Designing a minibinder for a Bacillaceae group-specific protein

The target is a group-specific protein from Bacillaceae, possibly a single domain of it.

Target sequence: MFDPTAFENMRVVMDGIFYDKDLSGEIIITDRNDIMNTAKLSRSYDLSFQLPSAEQESVTCKFTLSAGLENFTAEMLRLSDELAGCIVVIEFTLKHEYSEPLFLQIEEMLTSIWGSKRAIKLTVCRDSIKARKKAYYTGIVSFNRIIHEEQIDDLTEMTDYMLLTLEKLEGITLS

Starting binder sequence: MRREVYAEDRSARRQYYAVYKRYKKLQKEGYPLSDPEMVALYIRLKELTAKMDILLAMLLIIFPNR

All structures and binding outcomes described here are computed predictions, and none has been measured.

Round 1. What does Y23E/A57W do to the starting binder?

Prediction: Predicted affinity falls. The binder's Y23, in helix 1, only grazes target T5, and its A57, in helix 2, only grazes target R32. With both swapped, the binder cannot be placed reliably on the target. Such light contacts do not explain the loss, and the starting sequence remains the working design.

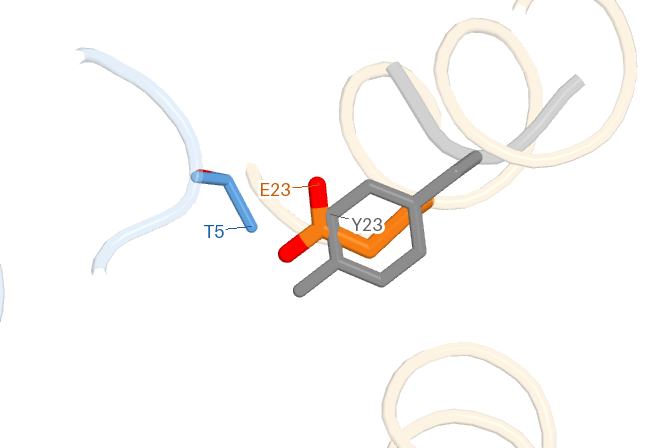
Y23E beside target T5, with the old side chain gray, the new one orange and the target blue. In every panel, a dashed line is a polar contact in that particular model; the text counts only contacts that most of the models share.

Round 2. How does R13I/K46E fare?

Prediction: The variant is expected to be a much weaker binder. In the working design, R13 in helix 1 hydrogen-bonds to the backbone of target V12, and K46 in helix 2 forms a salt bridge with target D3. Isoleucine cannot make that hydrogen bond, and glutamate may repel the aspartate. No dependable binding position emerges, and the pair is dropped.

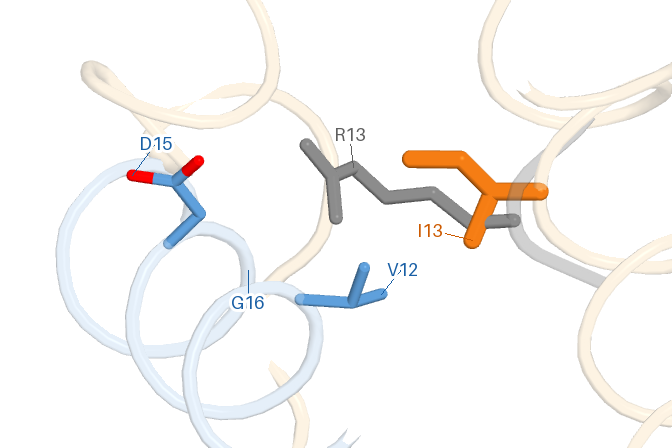
R13I, overlaid on the earlier design's pose, with target V12, D15 and G16.

Round 3. What follows from Y17L/L60F?

Prediction: Predicted affinity is about the same. Binder position 17, in helix 1, meets the target only lightly with either side chain. In helix 2, L60 rests against target Y19, I29 and R32, whereas F60 lies along I29, T30 and D31. Polar contacts elsewhere are both gained and lost, perhaps cancelling out. Neither swap is kept.

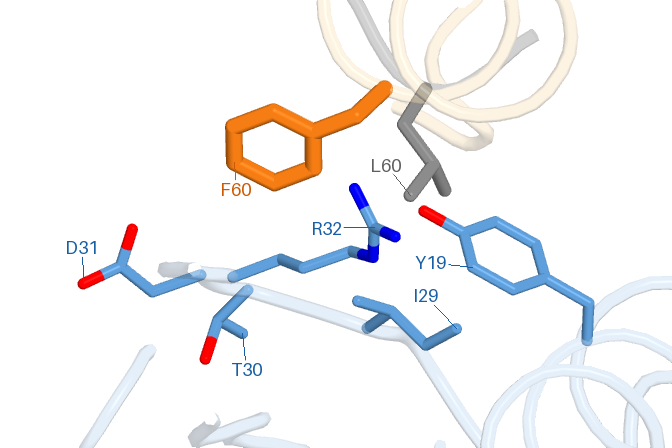
L60F with target Y19, I29, T30, D31 and R32.

Round 4. What is the effect of L59F?

Prediction: It is expected neither to help nor to hurt. The binder's L59, in helix 2, sits against target Y19, and phenylalanine reaches target L23 as well. Binder D53 gains a salt bridge to target R32, while binder K46 loses its own to target D3. The site seems to accept either hydrophobic side chain, and leucine stays.

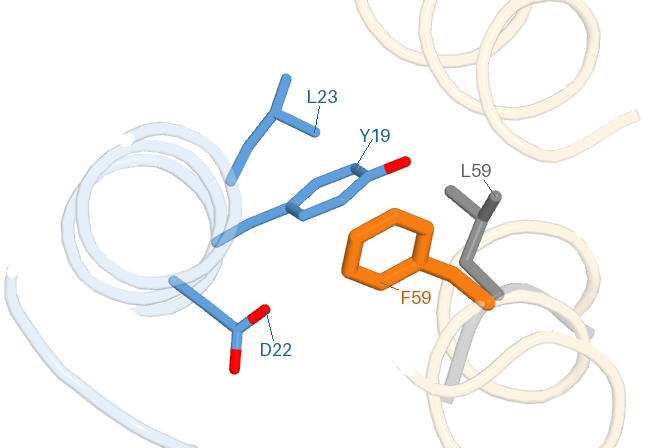
L59F with target Y19, D22 and L23.

Round 5. Where does R13Y/N65L leave the binder?

Prediction: It is about as good a predicted binder as before. The new Y13 trades arginine's hydrogen bond for packing against target V13, G16 and I17. In the binder's tail, N65 hydrogen-bonds to the backbone of target D22, while L65 merely brushes target Q56. The binder shifts position, and the added packing may offset the lost bonds. The working design is unchanged.

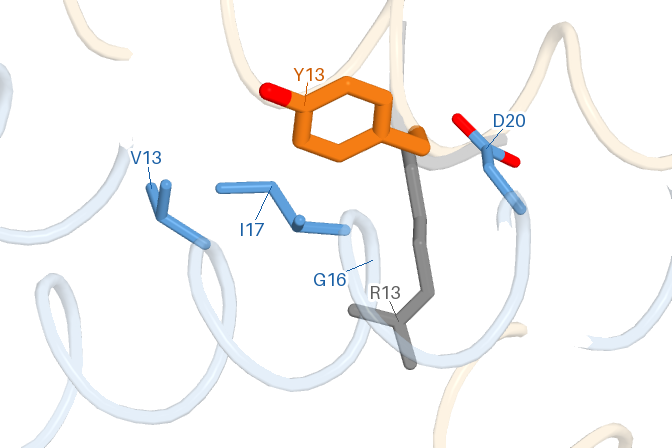
R13Y, with the old binder overlaid on the new pose, near target V13, G16, I17 and D20.

Round 6. What happens with R10K?

Prediction: Predicted affinity rises sharply. Both arginine and lysine at this helix 1 position form a salt bridge with target D20, so that contact alone does not explain the gain. Nearby, binder R2 now pairs with target D22, and binder Y6 hydrogen-bonds to the side chain and backbone of target D20, although the bridge from binder K24 to target E149 is lost. Lysine's smaller charged tip may let the start of the helix settle better against this acidic patch. R10K enters the working design.

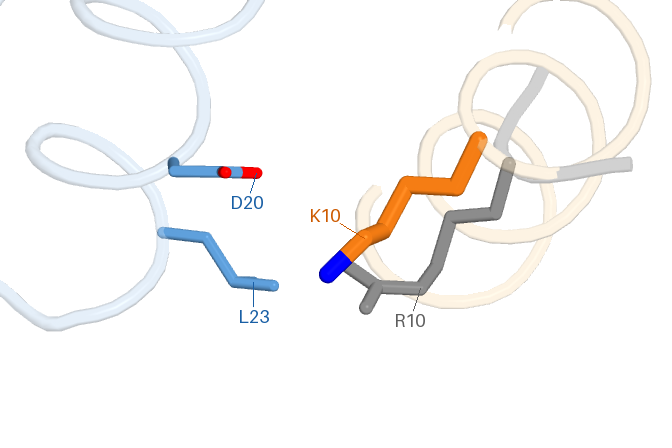
R10K with target D20 and L23.

Round 7. How does the binder respond to Y16G/N65Y?

Prediction: It becomes a far poorer predicted binder. Before the swaps, binder Y16 in helix 1 leans on target V12, and binder N65 hydrogen-bonds to target D22 while touching I28. Afterwards, the complex cannot be modelled with confidence. Glycine removes the ring and tends to loosen a helix, and tyrosine may be too bulky for the asparagine's site. Either could be responsible, and both are discarded.

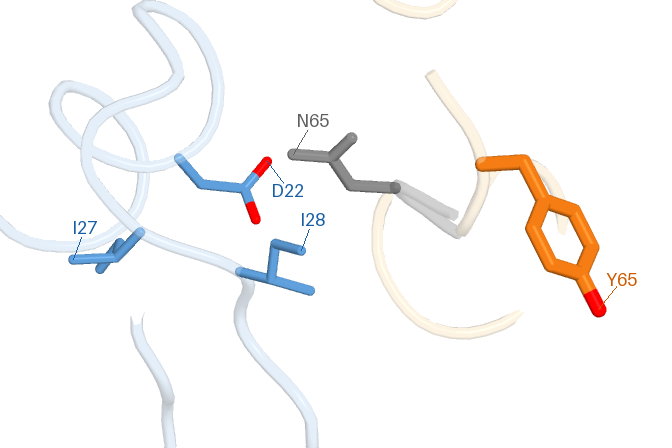
N65Y with target D22, I27 and I28.

Round 8. What does Y17R do?

Prediction: This swap is expected to hurt badly. In the working design, Y17 now lies against target V12 and V13, but arginine finds no lasting partner. Binder Y6 also loses some of its hold on target D20. The valines offer a nonpolar surface, which probably suits an aromatic ring much better than a flexible, charged chain. Tyrosine stays.

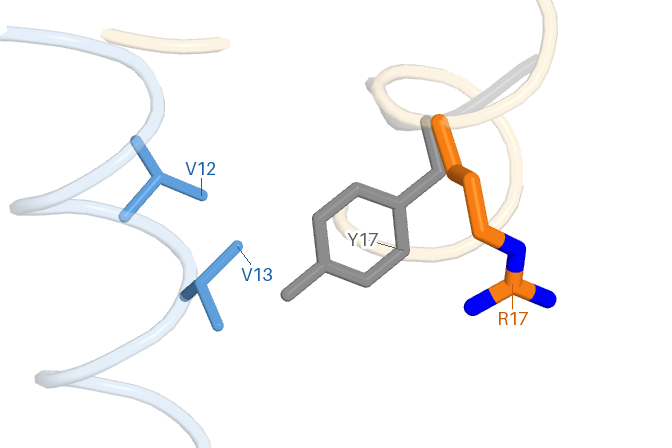
Y17R with target V12 and V13.

Round 9. What comes of Y16E/Y42I?

Prediction: The result is expected to be a weaker binder. Glutamate at binder position 16 keeps only a faint contact with target V12. In helix 2, binder Y42 spans target F2, D3 and P4, while isoleucine reaches only P4. Binder Y17 also slips off target V13. Reduced aromatic packing is a plausible cause, though it cannot be assigned to one swap. Neither is carried forward.

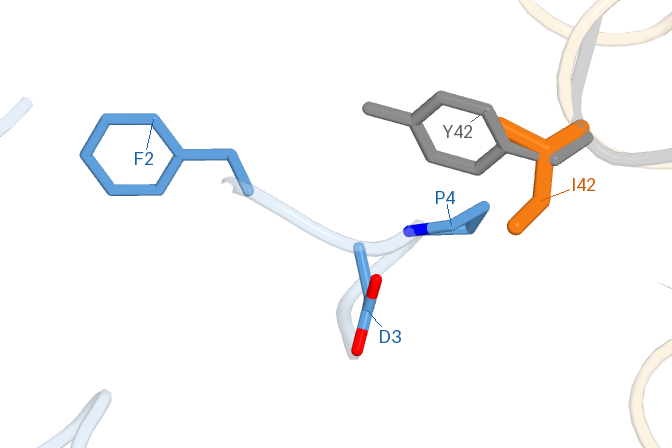
Y42I with target F2, D3 and P4.

Round 10. How does Y6S turn out?

Prediction: Predicted affinity falls. Binder Y6, early in helix 1, nestles against target Y19, D20 and L23 and hydrogen-bonds to Y19 and D20. Serine still touches and hydrogen-bonds to Y19 but misses the others, and binder L60 and N65 lose contacts too. A hydroxyl apparently does not suffice without the ring's reach and surface, so Y6 is retained.

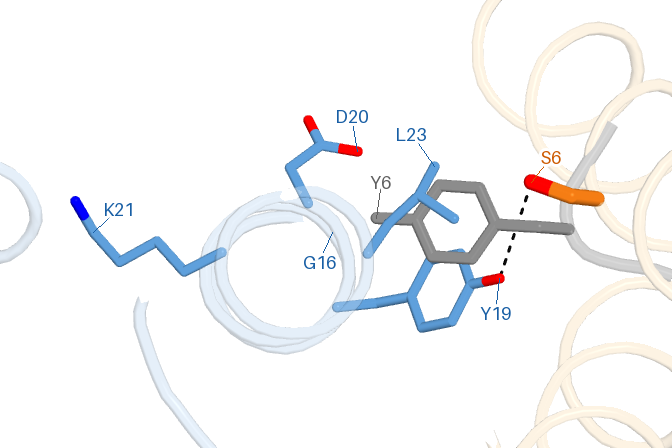
Y6S with target G16, Y19, D20, K21 and L23.

Round 11. What is the effect of Y17D/L33D?

Prediction: The pair is expected to hurt a great deal. Aspartate at binder position 17 gives up the packing against target V12 and V13, and binder Y6 lets go of target D20. Position 33, in the binder's connecting loop, has no stable contact before or after. The resemblance to Y17R suggests that a charge facing the valines is the trouble, though this round does not separate the swaps. Both are set aside.

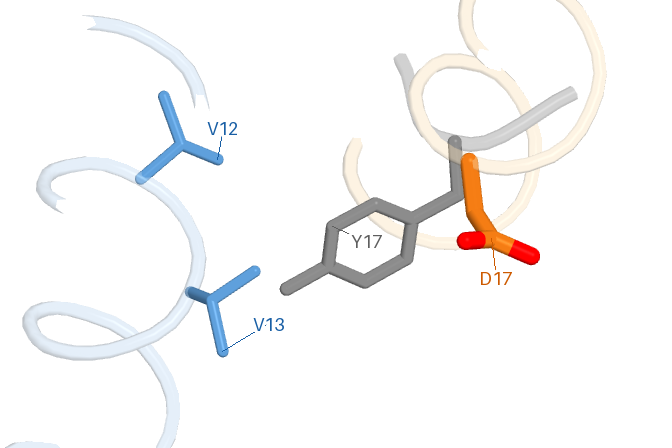
Y17D with target V12 and V13.

Round 12. What happens with R2Q?

Prediction: The variant is a poorer predicted binder. R2, at the start of the binder's helix 1, forms a salt bridge with target D22. Neutral glutamine cannot replace it and only skims target Y19. Binder Y6 and N65 also lose hydrogen bonds to target D20 and D22, respectively. The positive charge seems to secure this end of the interface, and R2 stays.

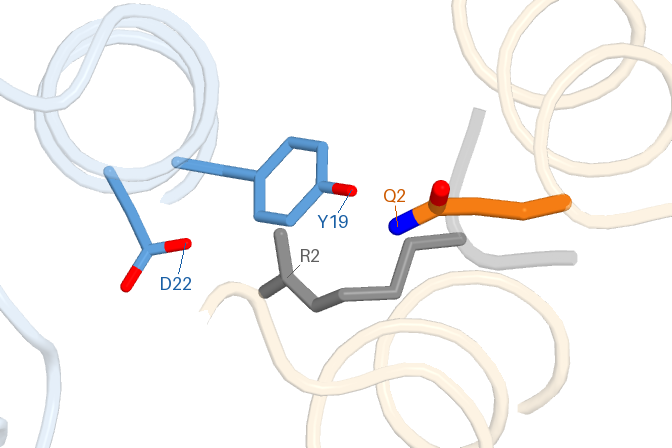
R2Q with target Y19 and D22.

Round 13. How does K10R/Y23N fare?

Prediction: Predicted affinity falls steeply. In the working design, K10 pairs with target D20, and Y23 hydrogen-bonds to target D3 while resting on P4. The variant has no trustworthy placement. K10R undoes the large gain of round 6, but the starting binder did dock with arginine there, so losing the ring at position 23 probably adds to the damage. Neither swap is adopted.

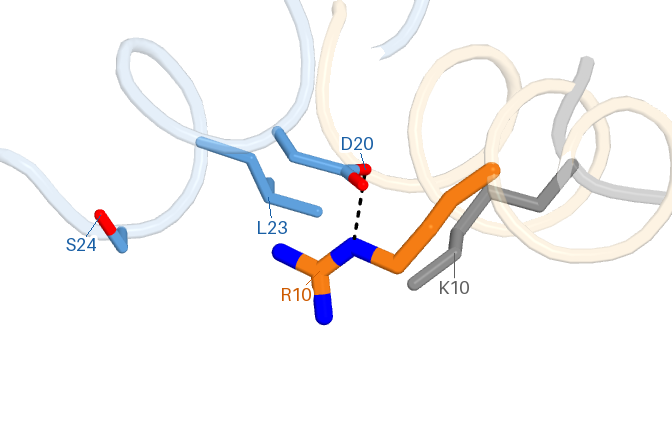
K10R with target D20, L23 and S24.

Round 14. What follows from R2Q/R13E?

Prediction: A much weaker binder is expected. The swaps remove binder R2, the partner of target D22, and binder R13, which hydrogen-bonds to the backbone of target V12 and lies over D15 and G16. How the variant would sit is uncertain. R2Q alone costs less, so R13E appears to add harm, plausibly by bringing a negative charge near target D15 and D20. Both arginines remain.

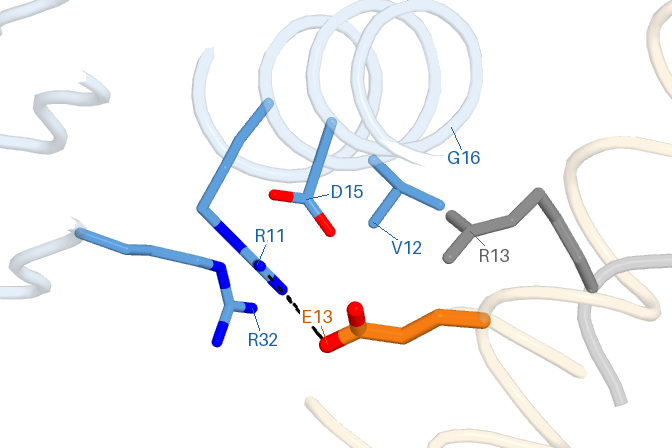
R13E with target R11, V12, D15, G16 and R32.

Round 15. What does M1G/D9Y do?

Prediction: The pair is expected to help greatly. Binder position 1 makes no persistent contact as methionine or glycine. D9 in helix 1 makes none either, but Y9 hydrogen-bonds to the backbone of target G16. Binder Y6 moves its hydrogen bonds from target D20 to D22 and the L23 backbone, and binder Y42 gains one to target D3. The new contact and the removal of a negative charge near an acidic surface make D9Y the likelier cause, though it is not tested alone. Both swaps join the working design.

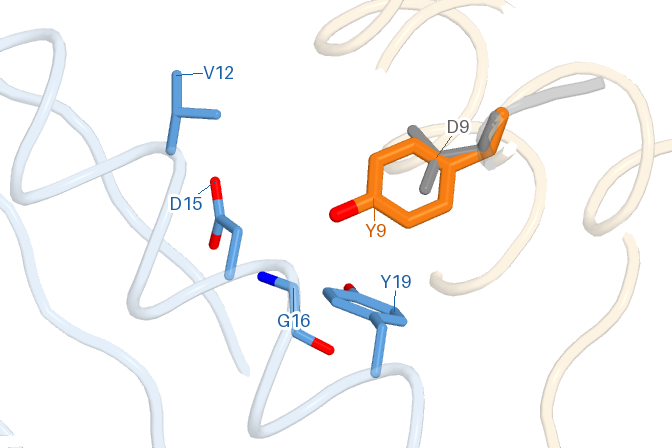
D9Y with target V12, D15, G16 and Y19.

Round 16. What comes of L33D on its own?

Prediction: Predicted affinity holds about level. The binder's loop residue L33 now touches target F2, and aspartate loses that contact, which therefore seems to matter little. This also supports Y17D as the main problem in round 11, although the surrounding design has changed since. Leucine is kept.

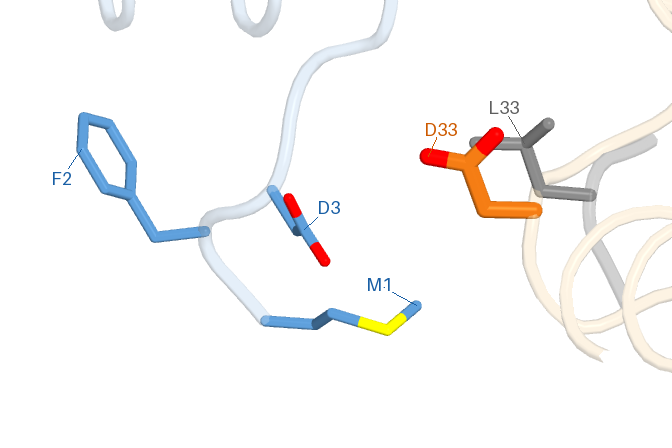
L33D with target M1, F2 and D3.

The best design overall carries M1G/D9Y/R10K. It is a far better predicted binder than the starting sequence, and its interface is modelled with confidence.

Final binder sequence: GRREVYAEYKSARRQYYAVYKRYKKLQKEGYPLSDPEMVALYIRLKELTAKMDILLAMLLIIFPNR

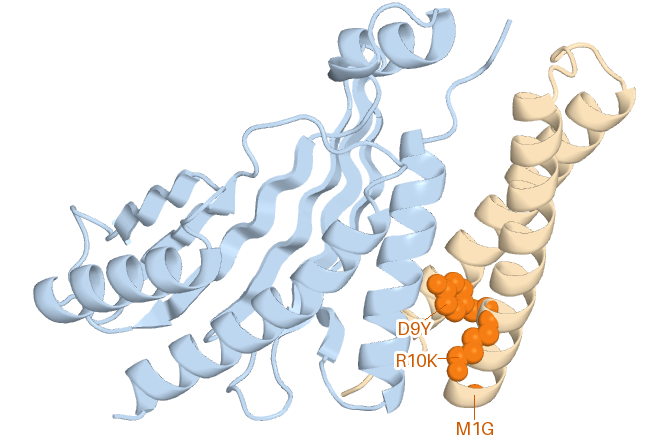
The whole final complex, with the target pale blue, the binder pale orange and the side chains that differ from the start as orange spheres.

Against the target's stretch from G16 to L23, which includes acidic D20 and D22, the predictions favor positive charges and tyrosines on helix 1. In the final model, binder R2 pairs with target D22 and binder R13 with target D20, while binder Y6 covers target Y19 and L23 and binder Y9 reaches the G16 backbone. Lysine is favored over arginine at binder position 10, perhaps indirectly, since it is not among the final contacts. Farther along, the predictions favor aromatic rings at binder positions 16 and 17 over the target's V12 and V13 patch, with less direct support for tyrosines at 23 and 42 near the target's N-terminus.

On helix 2, the modelled interface sets binder L56, L59 and L60 against the surface formed by target Y19, I29 and R32, and pairs binder D53 with target R11 and R32. In the tail, binder N65 holds target D22. Variants with phenylalanine at 59 or 60 bring no predicted gain. The predictions argue against a charge at binder position 17, a small residue at 6 and loss of the positive charge at 2. From paired swaps, they also caution against an acid at 13 and against stripping the ring from 16 or 23.